# A minibinder against a DUF664 protein

The target is a DUF664 domain-containing protein from Brevibacterium.

Target sequence: MSTLTLGGIIKHLSLVEYSWFLEDILGEDLPEPFATIDWRADPDWDFHSAADDSLQDLLDLHETACAAARRVLDGVDDLDQELVRRRHGHVHNVRWVLIHMIEEYARHAGHADLIRESIDGSVGD

Starting binder: GDDEDEEEDEEDEEAVEELFKELVDEADITVEEVLNNDEAFKKFVLYILEKLMEDKDFVEGMARLAQYFRRFLERYS

Predicted starting complex, target first:
């Protein structure tokens, strides 16, 4: 519970945007701050590290990640094309990824609502 | 009973379909475009993601809509 914060959710969604669009659709490596992280040592590094970031920096990161993902998506001519990378042996296409993004955002939007109620106006603090 | 369970499932599916049609209309696209045009599908998904960040009352509806849409697309793709 101490790792579930609004900032952590925002950082995680930024990773999700980069991971599906840059890594899996385009085949590129993750950019900073995610580029050199040992995910085996800390699978929740995005949530844990968000405590050291200002909320504005995390919002800017998310906007940047979304812009990068949108540029990748704009370059996809056929949503039924397969991903360059596979996850756990599954064959997915870009259309699947778009639907998955809805599920990911819906899951975390519920968590964000609970956090906002408990923080009670501590935006930017 | 069984009839009530089937009726509730049918009502849930009807509610999801109405939500789908409402969102498609709000995004200024048509159901036929979403199902047959990749650019319209992109626009639709991006609209839904924006709604999820703005309107918590639709969170459960959107999760169910995503599951519904995935099954539909897998069946016809």
């Amino acid at each position: 519970m101490s790792t579930l914060t609004l900032g952590g959710i925002i950082k995680h969604l930024s990773l999700v945007e980069y991971s599906w669009f840059l890594e899996d659709i385009l085949g590129e490596d993750l950019p900073e701050p995610f580029a050199t992280i040992d995910w085996r040592a800390d699978p929740d590094w995005d949530f844990h590290s968000a405590a050291d970031d200002s909320l504005q920096d995390l919002l800017d990161l998310h906007e940047t990640a979304c812009a990068a993902a949108r540029r990748v998506l704009d370059g996809v001519d056929d949503l039924d094309q397969e991903l360059v990378r596979r996850r756990h042996g599954h064959v997915h296409n870009v259309r699947w990824v778009l639907i998955h993004m809805i599920e990911e955002y819906a899951r975390h939007a519920g968590h964000a609502d609970l956090i906002r109620e408990s923080i009670d106006g501590s935006v930017g603090d | 009973g069984d009839d009530e369970d089937e009726e509730e499932d049918e009502e849930d599916e009807e509610a999801v379909e109405e939500l789908f049609k409402e969102l498609v209309d709000e995004a200024d696209i048509t159901v036929e475009e979403v199902l047959n045009n990749d650019e319209a599908f992109k626009k639709f998904v991006l609209y839904i993601l924006e709604k999820l960040m703005e309107d918590k009352d639709f969170v459960e509806g959107m999760a169910r809509l995503a599951q519904y849409f995935r099954r539909f697309l897998e069946r016809y793709s």

All structures here, and all judgments of whether a mutation helps, harms or preserves binding, are computed rather than measured.

## The faces of binder helices 3 and 4

Round 1 introduces L52I+D55N, and the binder is predicted to hold the target more firmly. In helix 3, I52 rests on target Y105 and A106 just as leucine does, while loop position 55 makes no lasting contact in either form. Binder R70 loses its contact with target I99. These contacts do not explain the gain. Both mutations enter the reference, the best design so far, on which each new round builds.

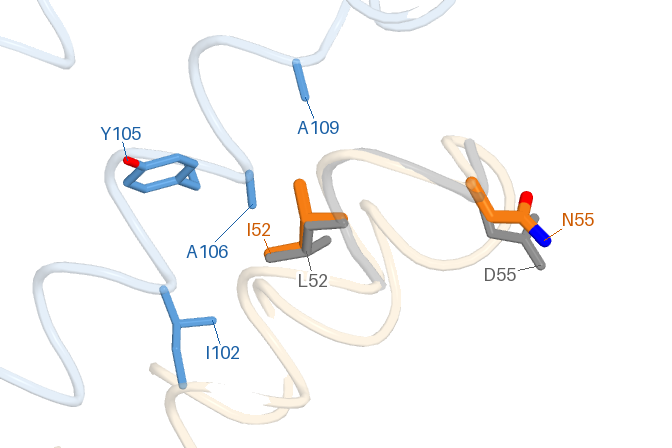
L52I+D55N near target Y105 and A106, with old side chains gray, new ones orange and target residues blue. Each close-up shows one of several predicted models, with close polar atoms joined by dashes; the text follows the consensus of the predictions, so the two can differ.

In round 2, V45R+L49F is predicted to weaken binding sharply, and the variant has no reliable placement. In the reference, binder V45 lies against target L98 and I102, and binder L49 against M101, I102 and Y105. A long charged side chain and a rigid ring could each disrupt this nonpolar patch.

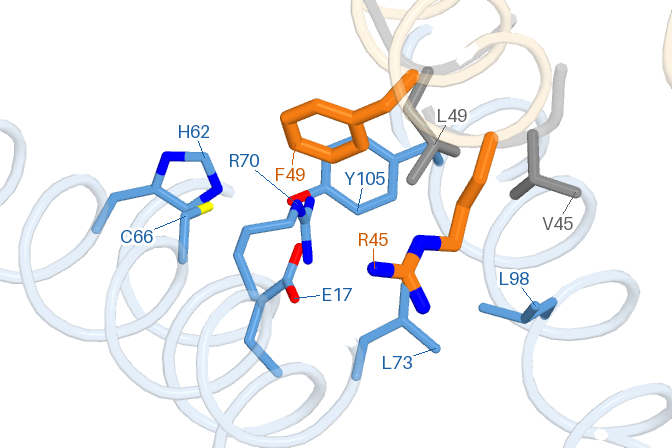
V45R+L49F laid onto the earlier design's pose, near target L73, L98 and Y105.

Under F69Y, in round 3, the predicted affinity falls. The original phenylalanine, in helix 4, leans on target I99, but the tyrosine variant cannot be positioned with confidence. The added hydroxyl may be unwelcome beside a hydrocarbon side chain.

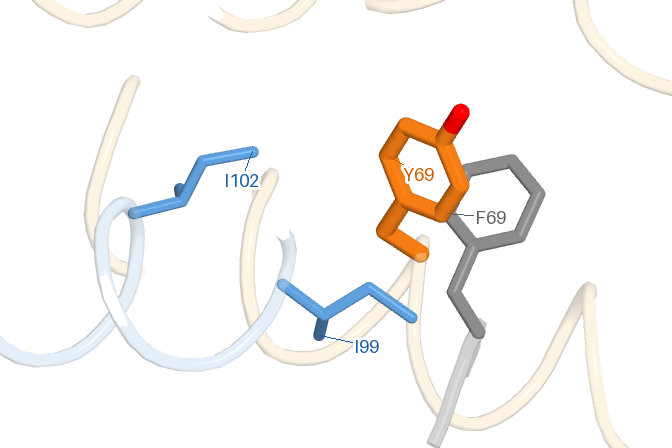
F69Y beside target I99 and I102.

The expected affinity of round 4's K42R+L46F variant sinks far below the reference, and its binding mode is uncertain. In the reference, binder K42 hydrogen-bonds to the backbone of target L73 and V76, and binder L46 touches that same L73. Both replacements are bulkier, and either might crowd the site.

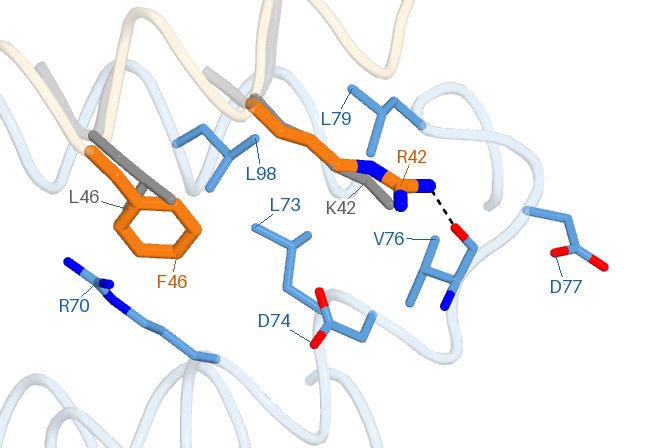
K42R+L46F near target L73, V76 and L79.

With L49D, in round 5, predicted recognition of the target is much poorer than in the reference. No dependable complex emerges. Aspartate probably fails to replace leucine against target M101, I102 and Y105 because it offers little nonpolar surface and its charge is costly to bury.

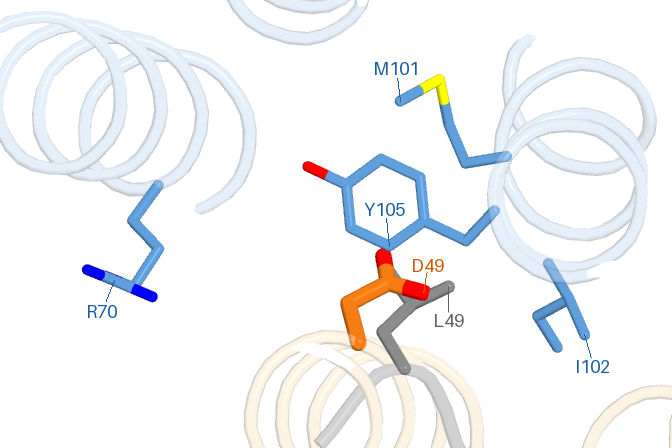
L49D beside target M101, I102 and Y105.

## The start of helix 4

Round 6, D57G, brings no predicted change from the reference. Neither aspartate nor glycine engages the target steadily from this position, which fits the result. The reference keeps D57.

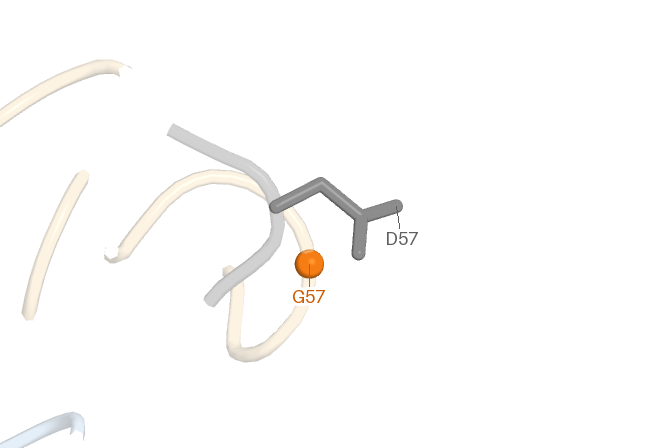
D57G, with no target residue close enough to draw.

With K56P+V59A, in round 7, the modelled binder grips the target more firmly. Binder K56 has a salt bridge to target D113, which proline gives up while meeting target A109. Binder V59 touches target A106 and A109, whereas alanine keeps only A106, and binder D57 now lies near the like charge of target D113.

Proline often suits a helix's first turn, and smaller side chains may let this end settle closer, although neither mutation is tested alone. Both join the reference.

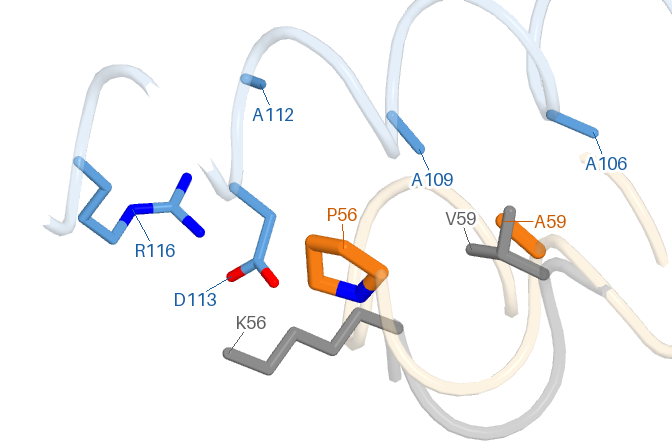
K56P+V59A near target A106, A109 and D113.

## The target's V76–L79 loop and outlying binder positions

In round 8, K42H is predicted to weaken binding greatly. Histidine still touches target L73, but loses lysine's contact with target L79 and its hydrogen bonds to the backbone of L73 and V76. Lysine's long, flexible arm and charged tip seem suited to reaching the carbonyls where this target helix ends.

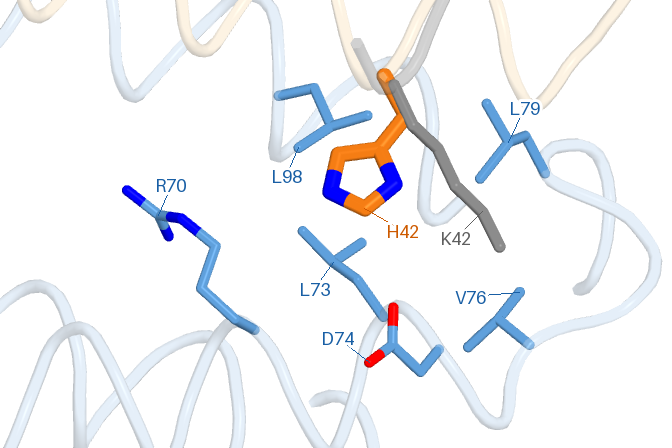
K42H near target L73, V76 and L79.

Under E14A, in round 9, the computed affinity hardly moves. This helix 1 position has no persistent contact with the target before or after. Binder P56 picks up a contact with target D113, to no evident benefit, and the reference stands.

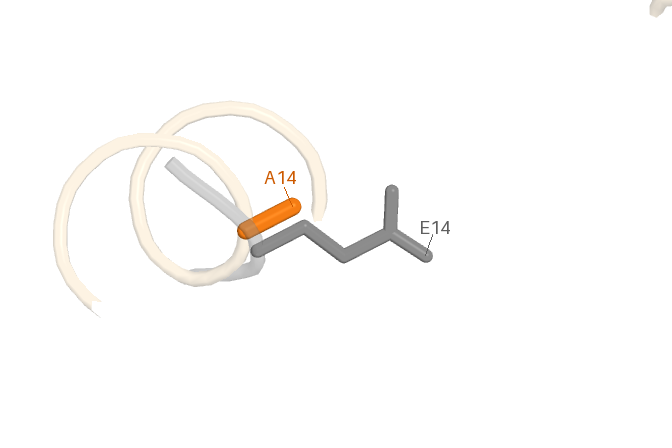
E14A, with no target residue near enough to show.

The predicted affinity of round 10's D38N+A59I variant drops below the reference. Binder D38 forms a salt bridge with target R95 and a hydrogen bond to the backbone of target L79, despite the nearby negative D78. Asparagine reduces the bridge to a hydrogen bond and switches its backbone partner to target D77, whose charge binder E39 now approaches.

Meanwhile, binder I59 meets target A109 and G110 instead of A106, and binder P56 loses A109. The lost salt bridge or the added bulk could be responsible.

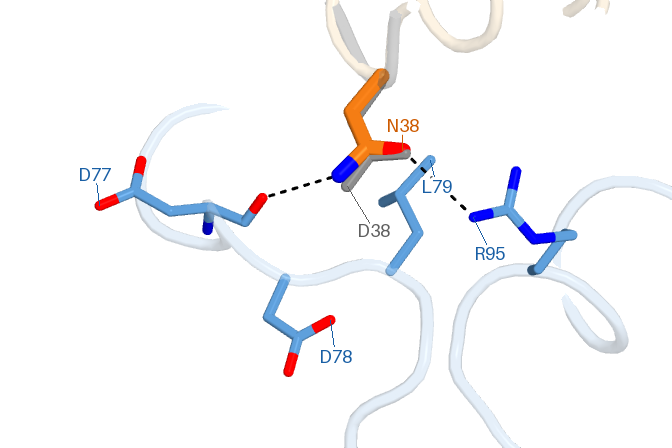
D38N near target D77, D78, L79 and R95.

In round 11's D38L+D57L variant, modelled recognition is far poorer than in the reference, with no trustworthy arrangement on the target. Leucine removes binder D57's possible repulsion from target D113, but at position 38 it can supply neither the salt bridge nor the hydrogen bond. That loss is a plausible cause, though the pairing leaves it unproven.

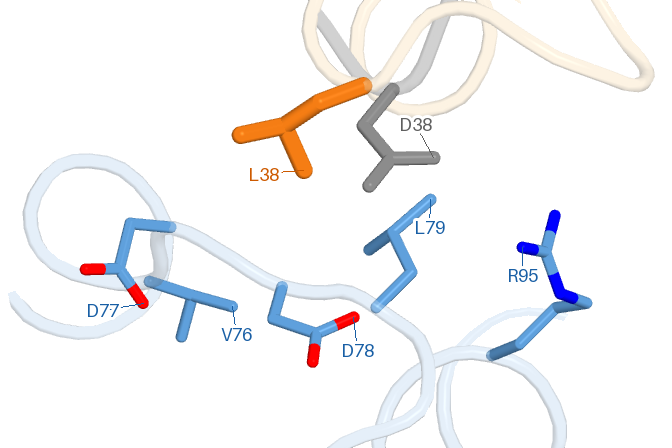
D38L beside target D78, L79 and R95.

Round 12, K42L+I48L, is a large predicted setback from the reference. Binder L48 retains the contact with target I102, while L42 turns to target L98 and abandons the backbone hydrogen bonds. Since K42H alone also loses those bonds and fares badly, lysine's removal is the likelier cause.

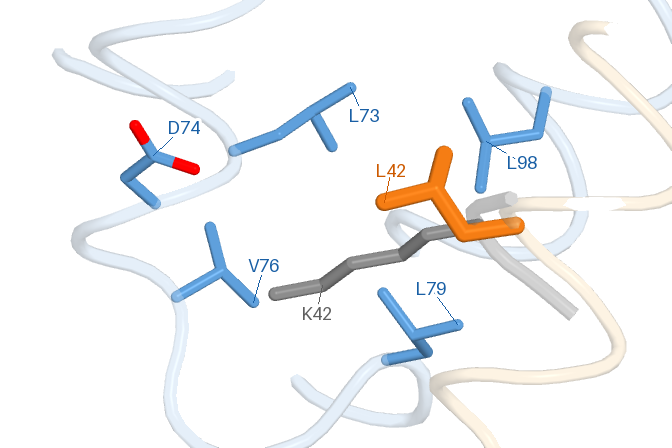
K42L near target L73, V76, L79 and L98.

## Helix 3 across the target's helical surface

With I52T, in round 13, the binder is expected to hold the target about as firmly. Threonine keeps target Y105 but loses A106, while binder P56 gains target D113 and binder A59 gains target A109. These neighbors may compensate for the smaller, more polar side chain. I52 stays in the reference.

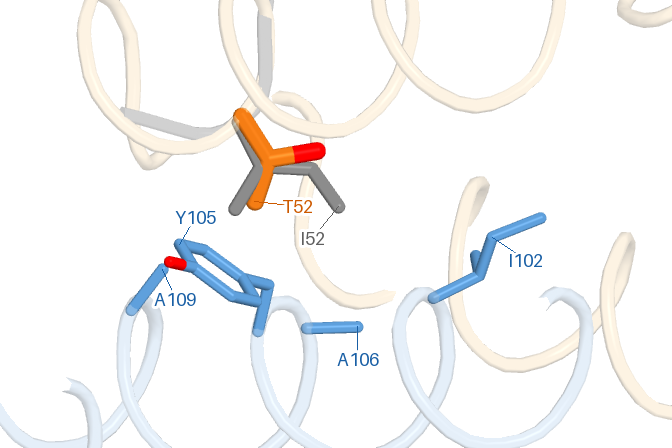
I52T near target Y105, A106 and A109.

In round 14, I48Y is predicted to weaken binding severely. Isoleucine lies against target I102, whereas tyrosine finds no steady partner. The large ring may fit poorly where a compact aliphatic group serves, perhaps also disturbing the binder's own packing.

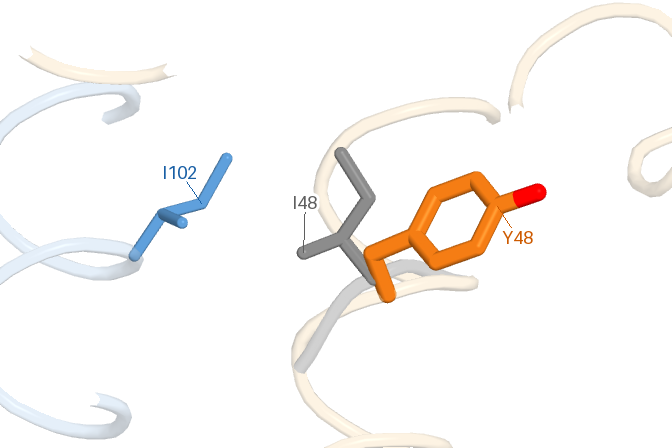
I48Y beside target I102.

Under F41I, in round 15, the predicted affinity stays about level. Phenylalanine spans target L79, R95, L98 and I99, yet isoleucine reaches only L79. The contacts do not explain why so much can be spared. The reference retains F41.

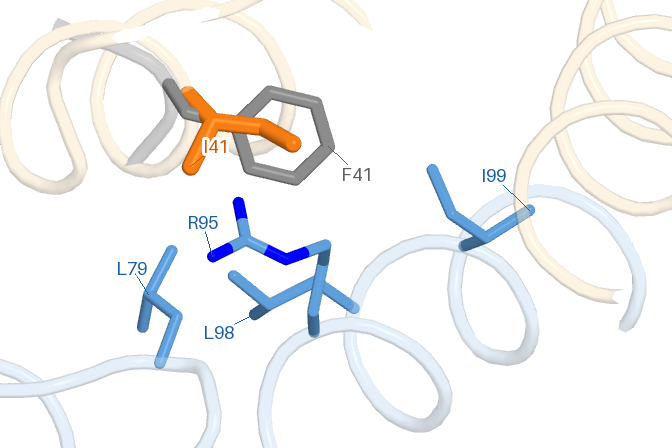
F41I near target L79, R95, L98 and I99.

## Along helix 4

The computed affinity of round 16's A63M variant rises above the reference. Alanine only grazes target A106, but methionine extends across E103, A106 and R107, and binder R70 gains contact with target W96. The flexible side chain probably fills unused space, lying along the hydrocarbon stems of the charged target residues. M63 is carried forward.

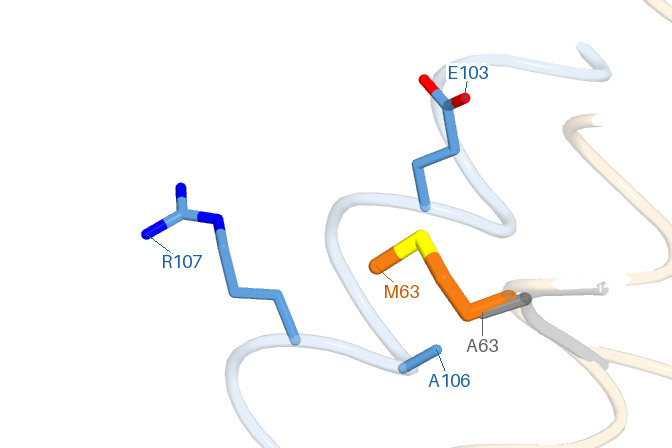
A63M beside target E103, A106 and R107.

Round 17 revisits D57G, and predicted recognition is about equal to that of the reference. This time glycine removes a charge that sits near target D113. Either the repulsion is mild or glycine's flexibility offsets the relief, and D57 remains.

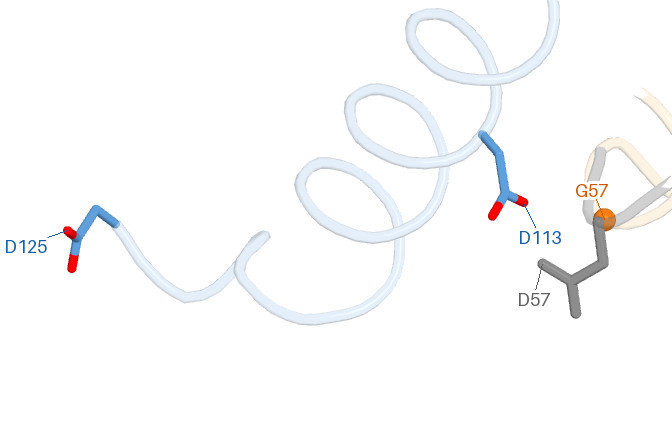
D57G near target D113 and D125.

Round 18, F69D, marks a steep predicted decline from the reference. Aspartate scarcely reaches target I99, which phenylalanine covers. Together with F69Y, this suggests that the position needs a wholly nonpolar side chain.

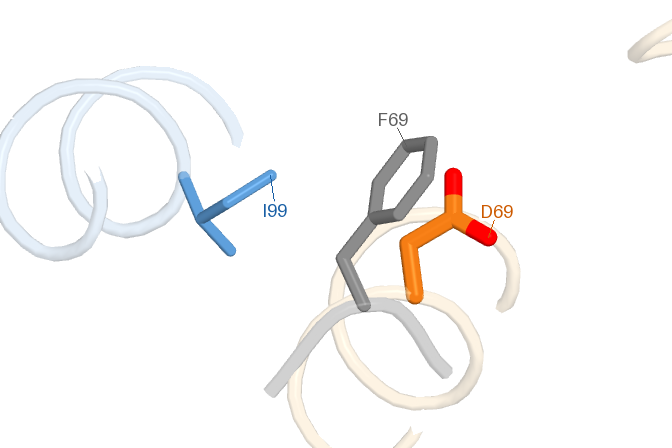
F69D beside target I99.

With L73Y, in round 19, the binder is predicted to hold the target more firmly. Leucine touches target R95 and I99, while tyrosine keeps only R95. An aromatic ring can lie favorably against arginine, but the contacts alone do not establish why this helps. Y73 enters the reference.

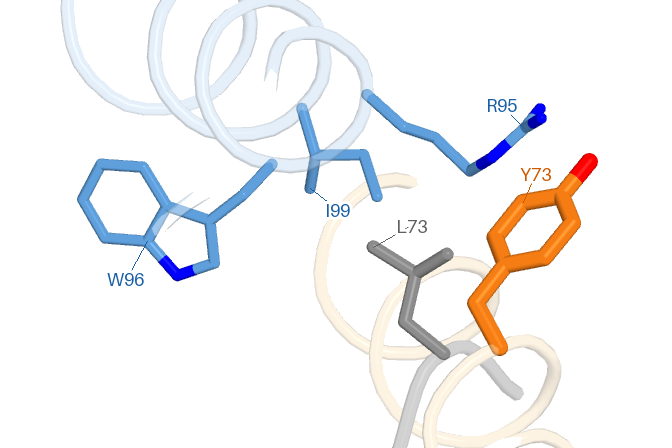
L73Y near target R95, W96 and I99.

## The whole interface

The best design overall carries L52I+D55N+K56P+V59A+A63M+L73Y. It is predicted to bind far better than the starting binder, and its interface is modelled with confidence.

Final binder: GDDEDEEEDEEDEEAVEELFKELVDEADITVEEVLNNDEAFKKFVLYILEKIMENPDFAEGMMRLAQYFRRFYERYS

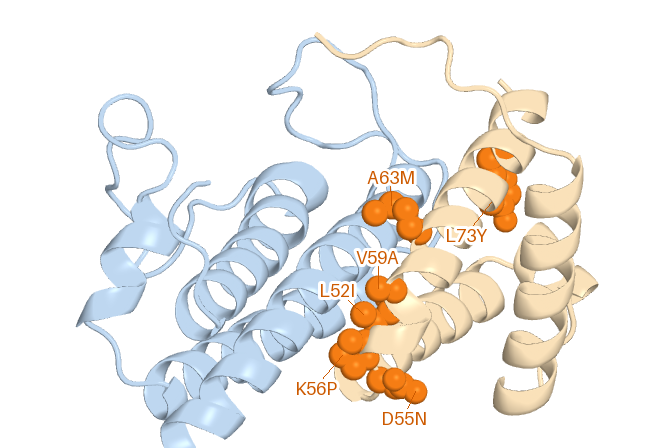
The final complex, with the target pale blue, the binder pale orange and side chains that differ from the start as orange spheres.

## What this target wants

The predictions favor a nonpolar center over target L98, I99, M101, I102 and Y105, supplied by binder V45, I48, L49 and F69. They disfavor aspartate at binder position 49 or 69, and tyrosine at 48 or 69. Positions 41 and 52 are more forgiving, accepting isoleucine and threonine respectively.

At the target's loop, they favor keeping binder K42 for its hydrogen bonds to the backbone, since every variant replacing it does much worse. Binder D38, paired with target R95, also looks worth keeping, although it is only ever changed alongside another position.

Along helix 4, they favor a long, flexible methionine at 63, facing target E103, A106 and R107, and an aromatic tyrosine at 73, against target R95. Binder R70 goes untested but retains its salt bridge to target E103. The compact P56 and A59 are supported only as a pair, as are I52 and N55. Removing the charge at binder position 14 or 57 offers no predicted gain.